Reading a nanobody interface, one mutant at a time

A phenylalanine on a strand is the only aromatic side chain at this site, and it shares the surface with isoleucines, leucines, an arginine and several aspartates. It belongs to our target, a DUF1540 domain-containing protein from an unclassified Candidatus Epulonipiscium, possibly shown here as just one domain.

Target sequence: MPRLICNVDTCGHHYDSLCGLNSIGITGSSATTDSETKCSNFITYAGASNSMTGGSLNLDVQCQAVNCTHNERQKCQADFISIAGINAFTESDTECSGFCPK

Starting nanobody (VHH): DVQLVESGGGLVQAGGSLGLSCAASGTNFSDDLMGWYRQAPGKQREMVATSASDGTALYADSAKGRFTISRDNAKNTVYLQMNSLKPEDTAVYYCNYIVLDSGGLGETYWGQGTQVTVSS

Modelled complex:
Amino acid sequence: MPRLICNVDTCGHHYDSLCGLNSIGITGSSATTDSETKCSNFITYAGASNSMTGGSLNLDVQCQAVNCTHNERQKCQADFISIAGINAFTESDTECSGFCPK
Amino acid sequence: DVQLVESGGGLVQAGGSLGLSCAASGTNFSDDLMGWYRQAPGKQREMVATSASDGTALYADSAKGRFTISRDNAKNTVYLQMNSLKPEDTAVYYCNYIVLDSGGLGETYWGQGTQVTVSS
């Protein structure tokens, strides 16, 4: 499970540089660059509801970006990744900064 | 009780270099993250670089090739070497420390910040 830093402070799951979820999805099956990936769990704070008890450092990352060297059987095997997207309004404004093309 | 003390900020001319340090006190955990964030006036705080205890590092795109993060685990200290500084790097730089608590959740700590000013 990678360690994850989340820089998307507009996301309702964001908790002080971490993600409050235990798992996330990364989309972008045709991605060739990190900007073509997205965090599919992004939600505006107004749409986020509830149960934020803290941030997780290690997350299960389900990744559709098969062109990433860290992707093994649609799971991220990187040791350390980040999600970028300062001032993101939608999931399309986010990206996985750990994407490494084959 | 974790305390973070940044030092090394100051005024430097564009193209110059500056080194920051941050000492953490209180506890020494394995599997932690130490890093640097910055906030310019009127902007959101953004990650610059983060280092794991094993030396693995991540950099923001704006820092790659110019900044180097390193750690001295024996001193619980993280360093940021900043080279080829630009006026756009002017900001308050904050030390960041993230560690797992006993429940497996991350606990995040911040320093008070050190000012870096790059004159043109």

Numbering runs sequentially along each chain, without an antibody scheme. All structures and binding effects here come from computation, and none from the bench.

That phenylalanine is target F80. At the start, binder L33, T50, T56 and L58 lie against it, while the binder's CDR3 reaches the target's loops at D16, L18, G55 and L57. Each mutant is compared with the template, meaning the best design so far. Substitutions always refer to the binder.

Mutant 1. Is binding diminished in the A52F + T56N + L105M variant? Result: Yes, greatly, by prediction. In CDR2, A52 grazes target R3 and F80, and T56 rests on F80; in CDR3, L105 meets target G54. The mutant has no reliable pose. Phenylalanine may be too bulky at 52, but the three effects cannot be separated. The template stays.

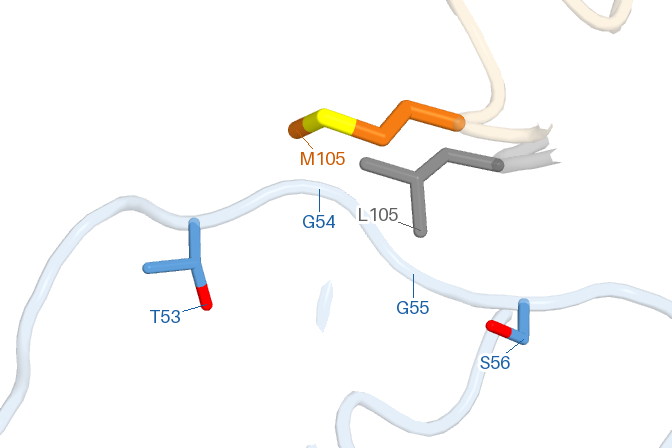
L105M near target T53, G54, G55 and S56, with the old side chain gray, the new one orange and target residues blue. These views use one predicted model apiece and draw its polar contacts as dashes; the text goes by what most predictions agree on, which may be fewer bonds.

Mutant 2. If we introduce E107R, should we expect the binder to improve? Result: Yes, improvement is expected. This CDR3 glutamate has no steady partner, and arginine only brushes target L18, although framework E46 now meets target I86. These contacts explain little; the charge reversal may suit a site carrying several aspartates. This becomes the template.

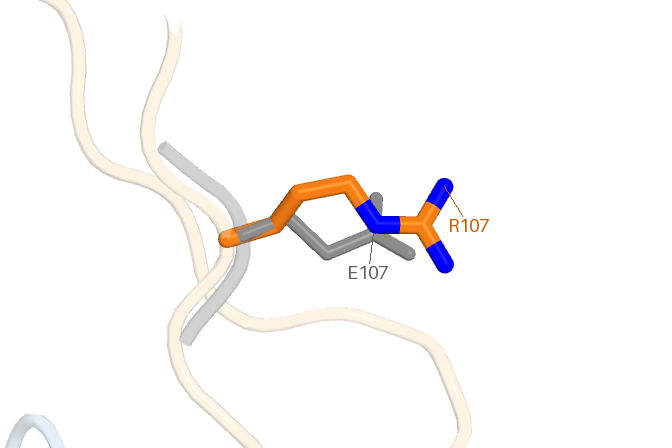
E107R, with no target residue close enough to draw.

Mutant 3. Can you tell whether T56S + L105R + R107V affects binding? Result: It doesn't appear to in the prediction. Where L105 skims the target, R105 hydrogen-bonds to target N22 and S56 and the backbone of G54 and G55. However, serine at binder 56 loosens the contact with target F80, and V107 gives up the positive charge while still brushing target L18. Gains and losses may cancel. The template is unchanged.

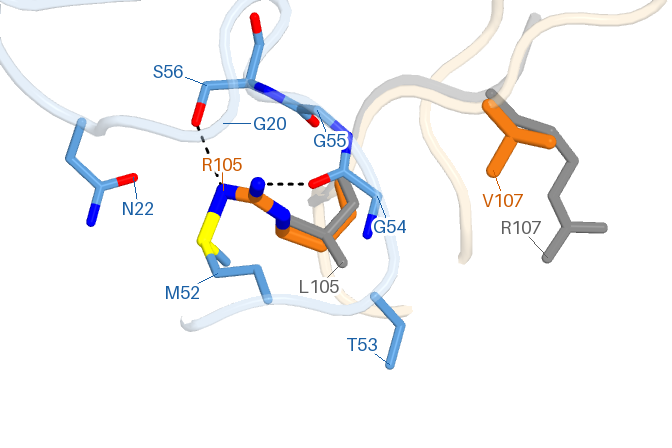
L105R and R107V, with target residues including N22, G54, G55 and S56.

Mutant 4. Is binding diminished in the L33Y + L100M variant? Result: Yes, it is predicted to fall. L33 in CDR1 sits against target R3, I5 and F80. Tyrosine keeps these partners and adds target L57, including a hydrogen bond to its backbone. In CDR3, M100 touches that same L57, as leucine does. Binder E46 loses target I86. Added contacts need not mean a better fit, and we discard both substitutions.

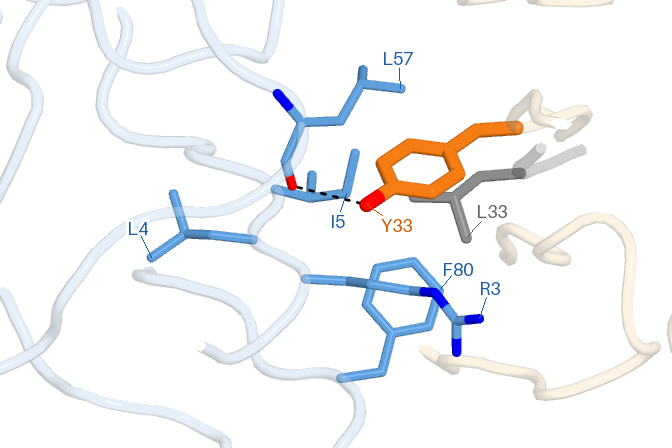
L33Y among target R3, L4, I5, L57 and F80.

Mutant 5. If we introduce L33E, should we expect improvement? Result: No, expect a steep decline. The leucine's contacts with target R3, I5 and F80 give way to no dependable pose. Glutamate could in principle pair with R3, but burying its charge against I5 and F80 probably costs too much. L33 stays.

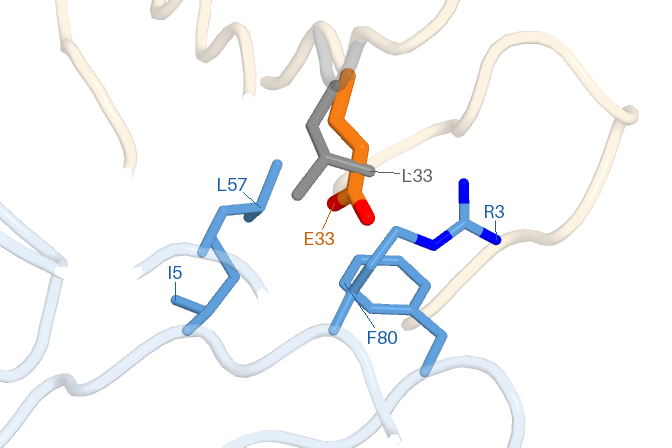
L33E laid onto the template's pose, beside target R3, I5, L57 and F80.

Mutant 6. Can you tell whether L33M + T50S affects binding? Result: It seems to: predicted binding weakens. Methionine keeps the leucine's partners and reaches target L57, while S50 in CDR2 stays on target F80. Framework Q44 loses target I86. The long, flexible methionine may fit less well, but neither substitution is tested alone. We keep the template.

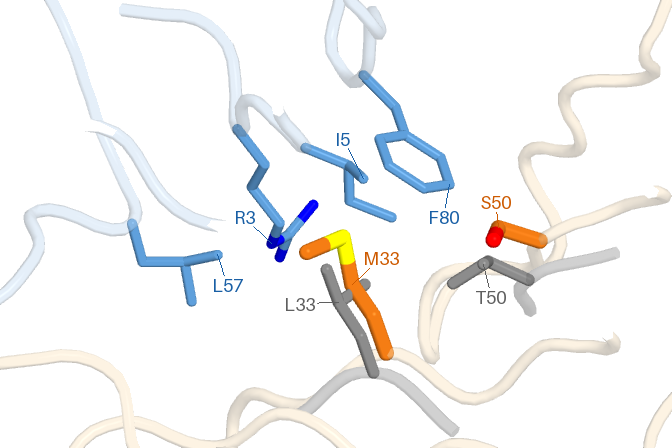
L33M and T50S with target R3, I5, L57 and F80.

Mutant 7. Is binding diminished in the A52V variant? Result: Yes, the prediction is weaker. Alanine lightly touches target R3 and F80, whereas valine presses on R3 alone. Together with the earlier mutant containing A52F, this suggests little spare room here. Alanine is retained.

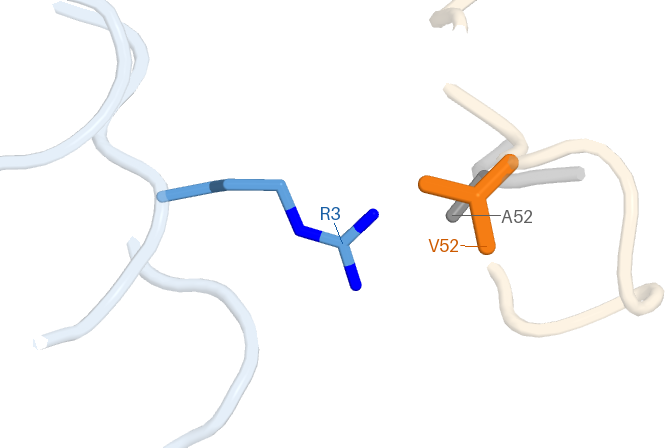
A52V beside target R3.

Mutant 8. If we introduce T108Y, should we expect improvement? Result: No, expect a large decline. T108 in CDR3 nestles against target D16 and hydrogen-bonds to its backbone. With tyrosine, no trustworthy pose emerges, probably because its hydroxyl sits at the end of a bulky ring and cannot make the same close bond. T108 stays.

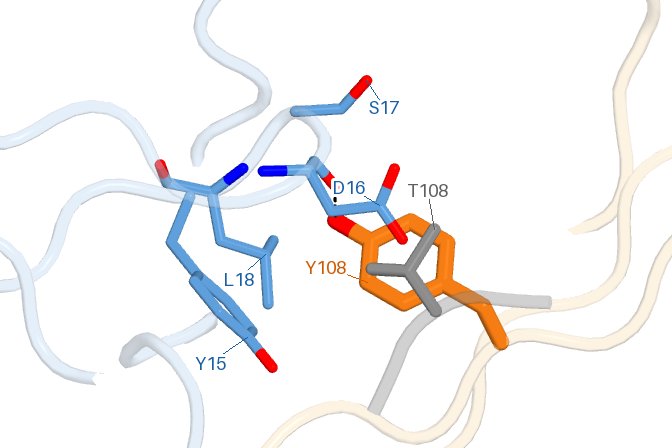
T108Y near target Y15, D16, S17 and L18.

Mutant 9. Can you tell whether D31S + L100V affects binding? Result: It doesn't appear to; predicted binding is about level. Serine abandons the salt bridge from CDR1 to target R3, but binder D32 takes it over, which plausibly covers the loss. Valine, like leucine, supplies a hydrophobic contact with target L57. The template stands.

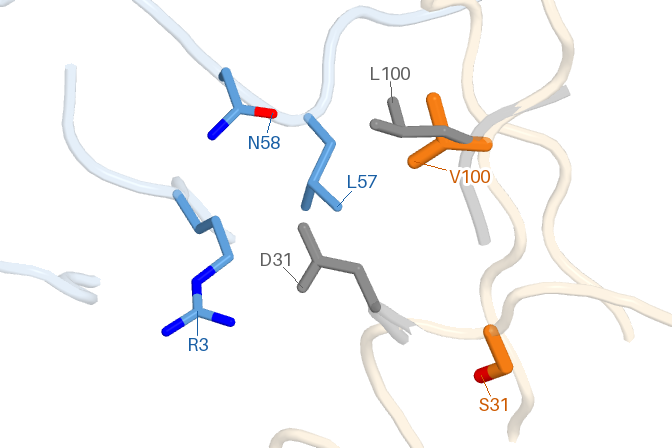
L100V and D31S with target R3, L57 and N58.

Mutant 10. Is binding diminished in the L58Y + I98W variant? Result: Yes, sharply, in the prediction. L58 in CDR2 lies along target F80, I81 and S82, and I98 in CDR3 fits among target I5, L18 and L57. The mutant finds no convincing pose. Either aromatic ring could overfill a space that suits an aliphatic side chain. Neither is kept.

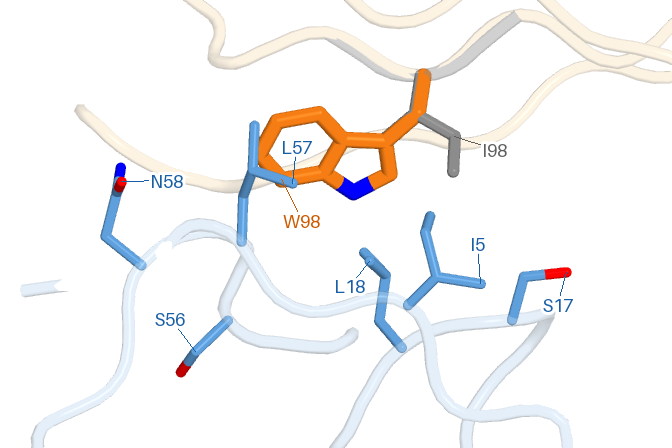
I98W laid onto the template's pose, with target residues including I5, L18 and L57.

Mutant 11. If we introduce L58F + T108P, should we expect improvement? Result: No, expect another large drop. The pose is again uncertain, so no new contacts can be read. Phenylalanine may crowd the target strand at F80, while proline lacks the hydroxyl that threonine can offer the backbone of target D16. Either could be responsible, and the template stays.

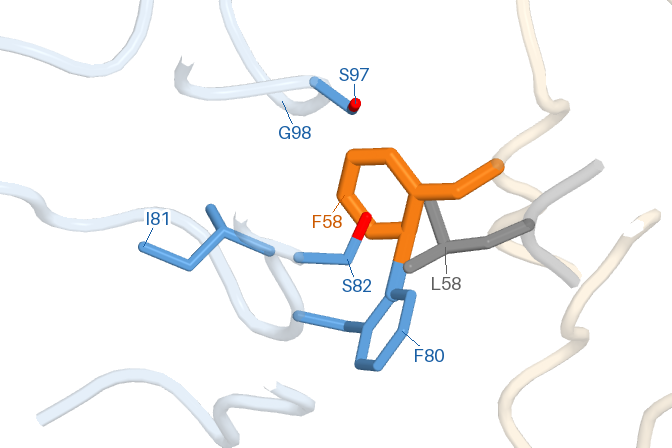
L58F with target residues including F80, I81 and S82.

Mutant 12. Can you tell whether D54N affects binding? Result: It seems to: predicted binding improves. This CDR2 aspartate, salt-bridged to target R3 in the starting design, only grazes it in the current template. Asparagine instead lies lightly against target D79. Removing a negative charge near that aspartate probably relieves repulsion. This is the new template.

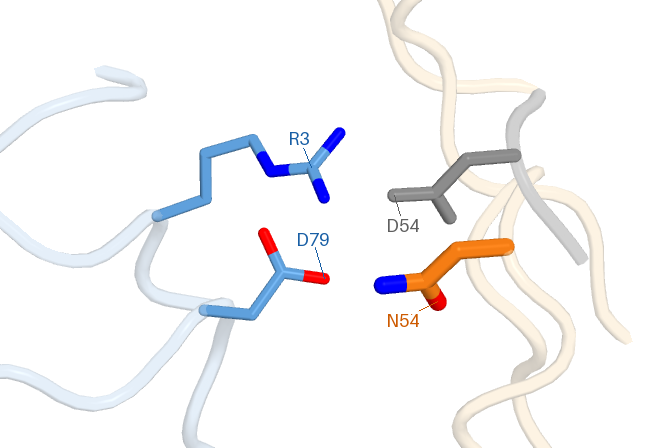
D54N with target R3 and D79.

Mutant 13. Is binding diminished in the L33V + T50S + N54S variant? Result: No; it is predicted to be enhanced. V33 and S50 keep target F80 but release I5, and V33 also leaves target R3, which binder A52 now contacts. S54 turns a glancing contact with target D79 into a hydrogen bond, and binder T56 bonds to D79 too. Smaller side chains may let CDR2 settle closer, though no single substitution can claim the gain. All three enter the template.

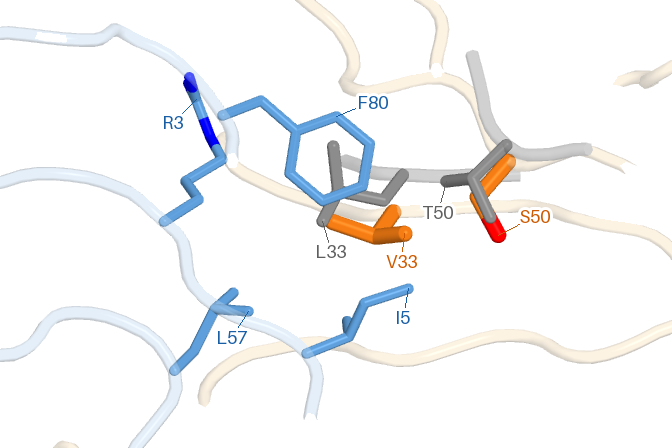
L33V and T50S with target R3, I5, L57 and F80.

Mutant 14. If we introduce S54Y + L100M, should we expect improvement? Result: No, expect a decline. Tyrosine loses the bond to target D79 and finds no steady partner. M100 keeps target L57 and adds target S56, and binder S53 bonds to target R3 as A52 lets go. The lost D79 bond is a plausible cause, but L100M has now appeared in two weaker mutants. We adopt neither.

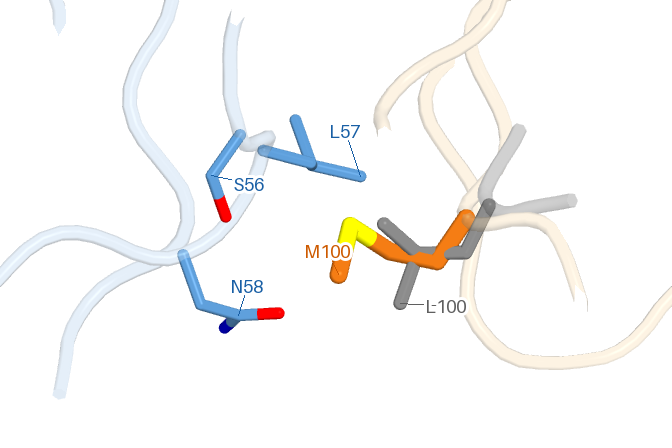
L100M beside target S56, L57 and N58.

Mutant 15. Can you tell whether S50D + S51A affects binding? Result: It seems to: predicted binding weakens greatly. S50 rests on target F80 and its CDR2 neighbor S51 skims it, whereas the mutant has no reliable pose. A carboxylate against this hydrophobic patch is the likelier problem, echoing L33E, though S51A may contribute. Both serines stay.

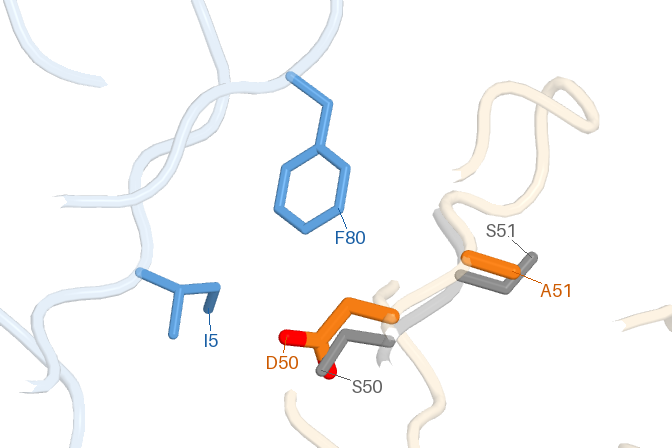
S50D and S51A near target I5 and F80.

Mutant 16. Is binding diminished in the F29S + D101L variant? Result: No; the prediction is stronger. Neither position 29 in CDR1 nor 101 in CDR3 steadily touches the target, before or after. Yet binder G104 gains backbone-to-backbone hydrogen bonds with target L57 and N58, and binder V33 reaches target L57. The effect is presumably indirect, perhaps through loop shape. Both substitutions are kept.

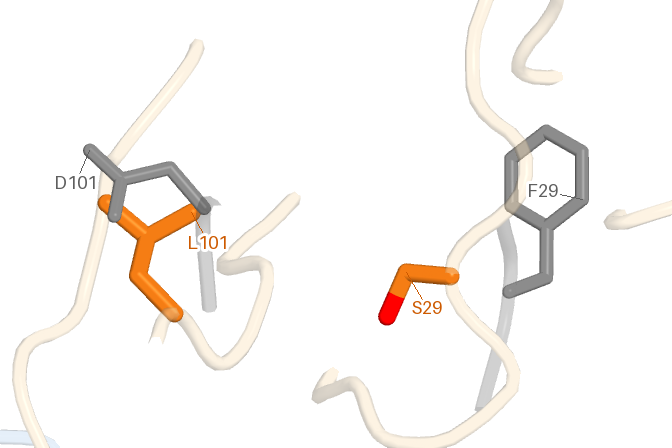
F29S and D101L, with no target residue close enough to draw.

That template is the best design overall. It carries F29S + L33V + T50S + D54S + D101L + E107R, has a confidently modelled interface, and is predicted to bind far better than the start.

Final sequence: DVQLVESGGGLVQAGGSLGLSCAASGTNSSDDVMGWYRQAPGKQREMVASSASSGTALYADSAKGRFTISRDNAKNTVYLQMNSLKPEDTAVYYCNYIVLLSGGLGRTYWGQGTQVTVSS

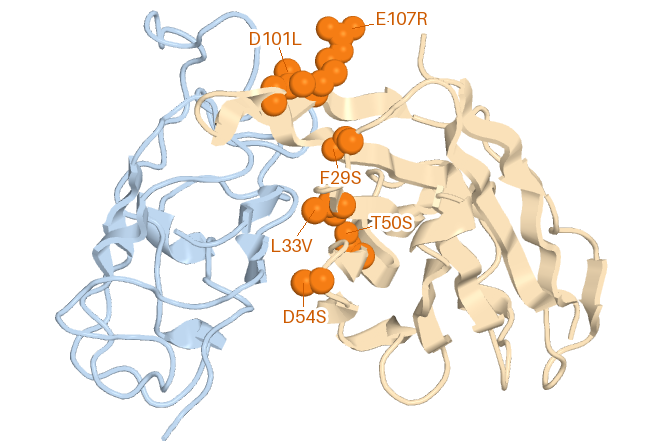
The final complex, with the target pale blue, the binder pale orange and side chains that differ from the start as orange spheres.

So what does this target want? Over its hydrophobic patch of I5, L18, L57 and F80, the predictions favor compact, uncharged binder side chains: V33, S50, A52, T56, L58, I98 and leucine or valine at 100. Around the edge, they favor a small, neutral hydrogen-bonding residue at binder 54 for target D79, and threonine at binder 108 for target D16, which framework W110 also bonds. An aspartate at binder 31 or 32 pairs with target R3, and arginine is preferred to glutamate at binder 107. Binder G104 and G106 provide backbone bonds to the target loop from G55 to N58.

The predictions disfavor acidic residues facing target F80 or D79, and enlarging binder 52 or 108. Bulky replacements at binder 33, 54, 58 and 98 also call for caution, although those were tried only in combination.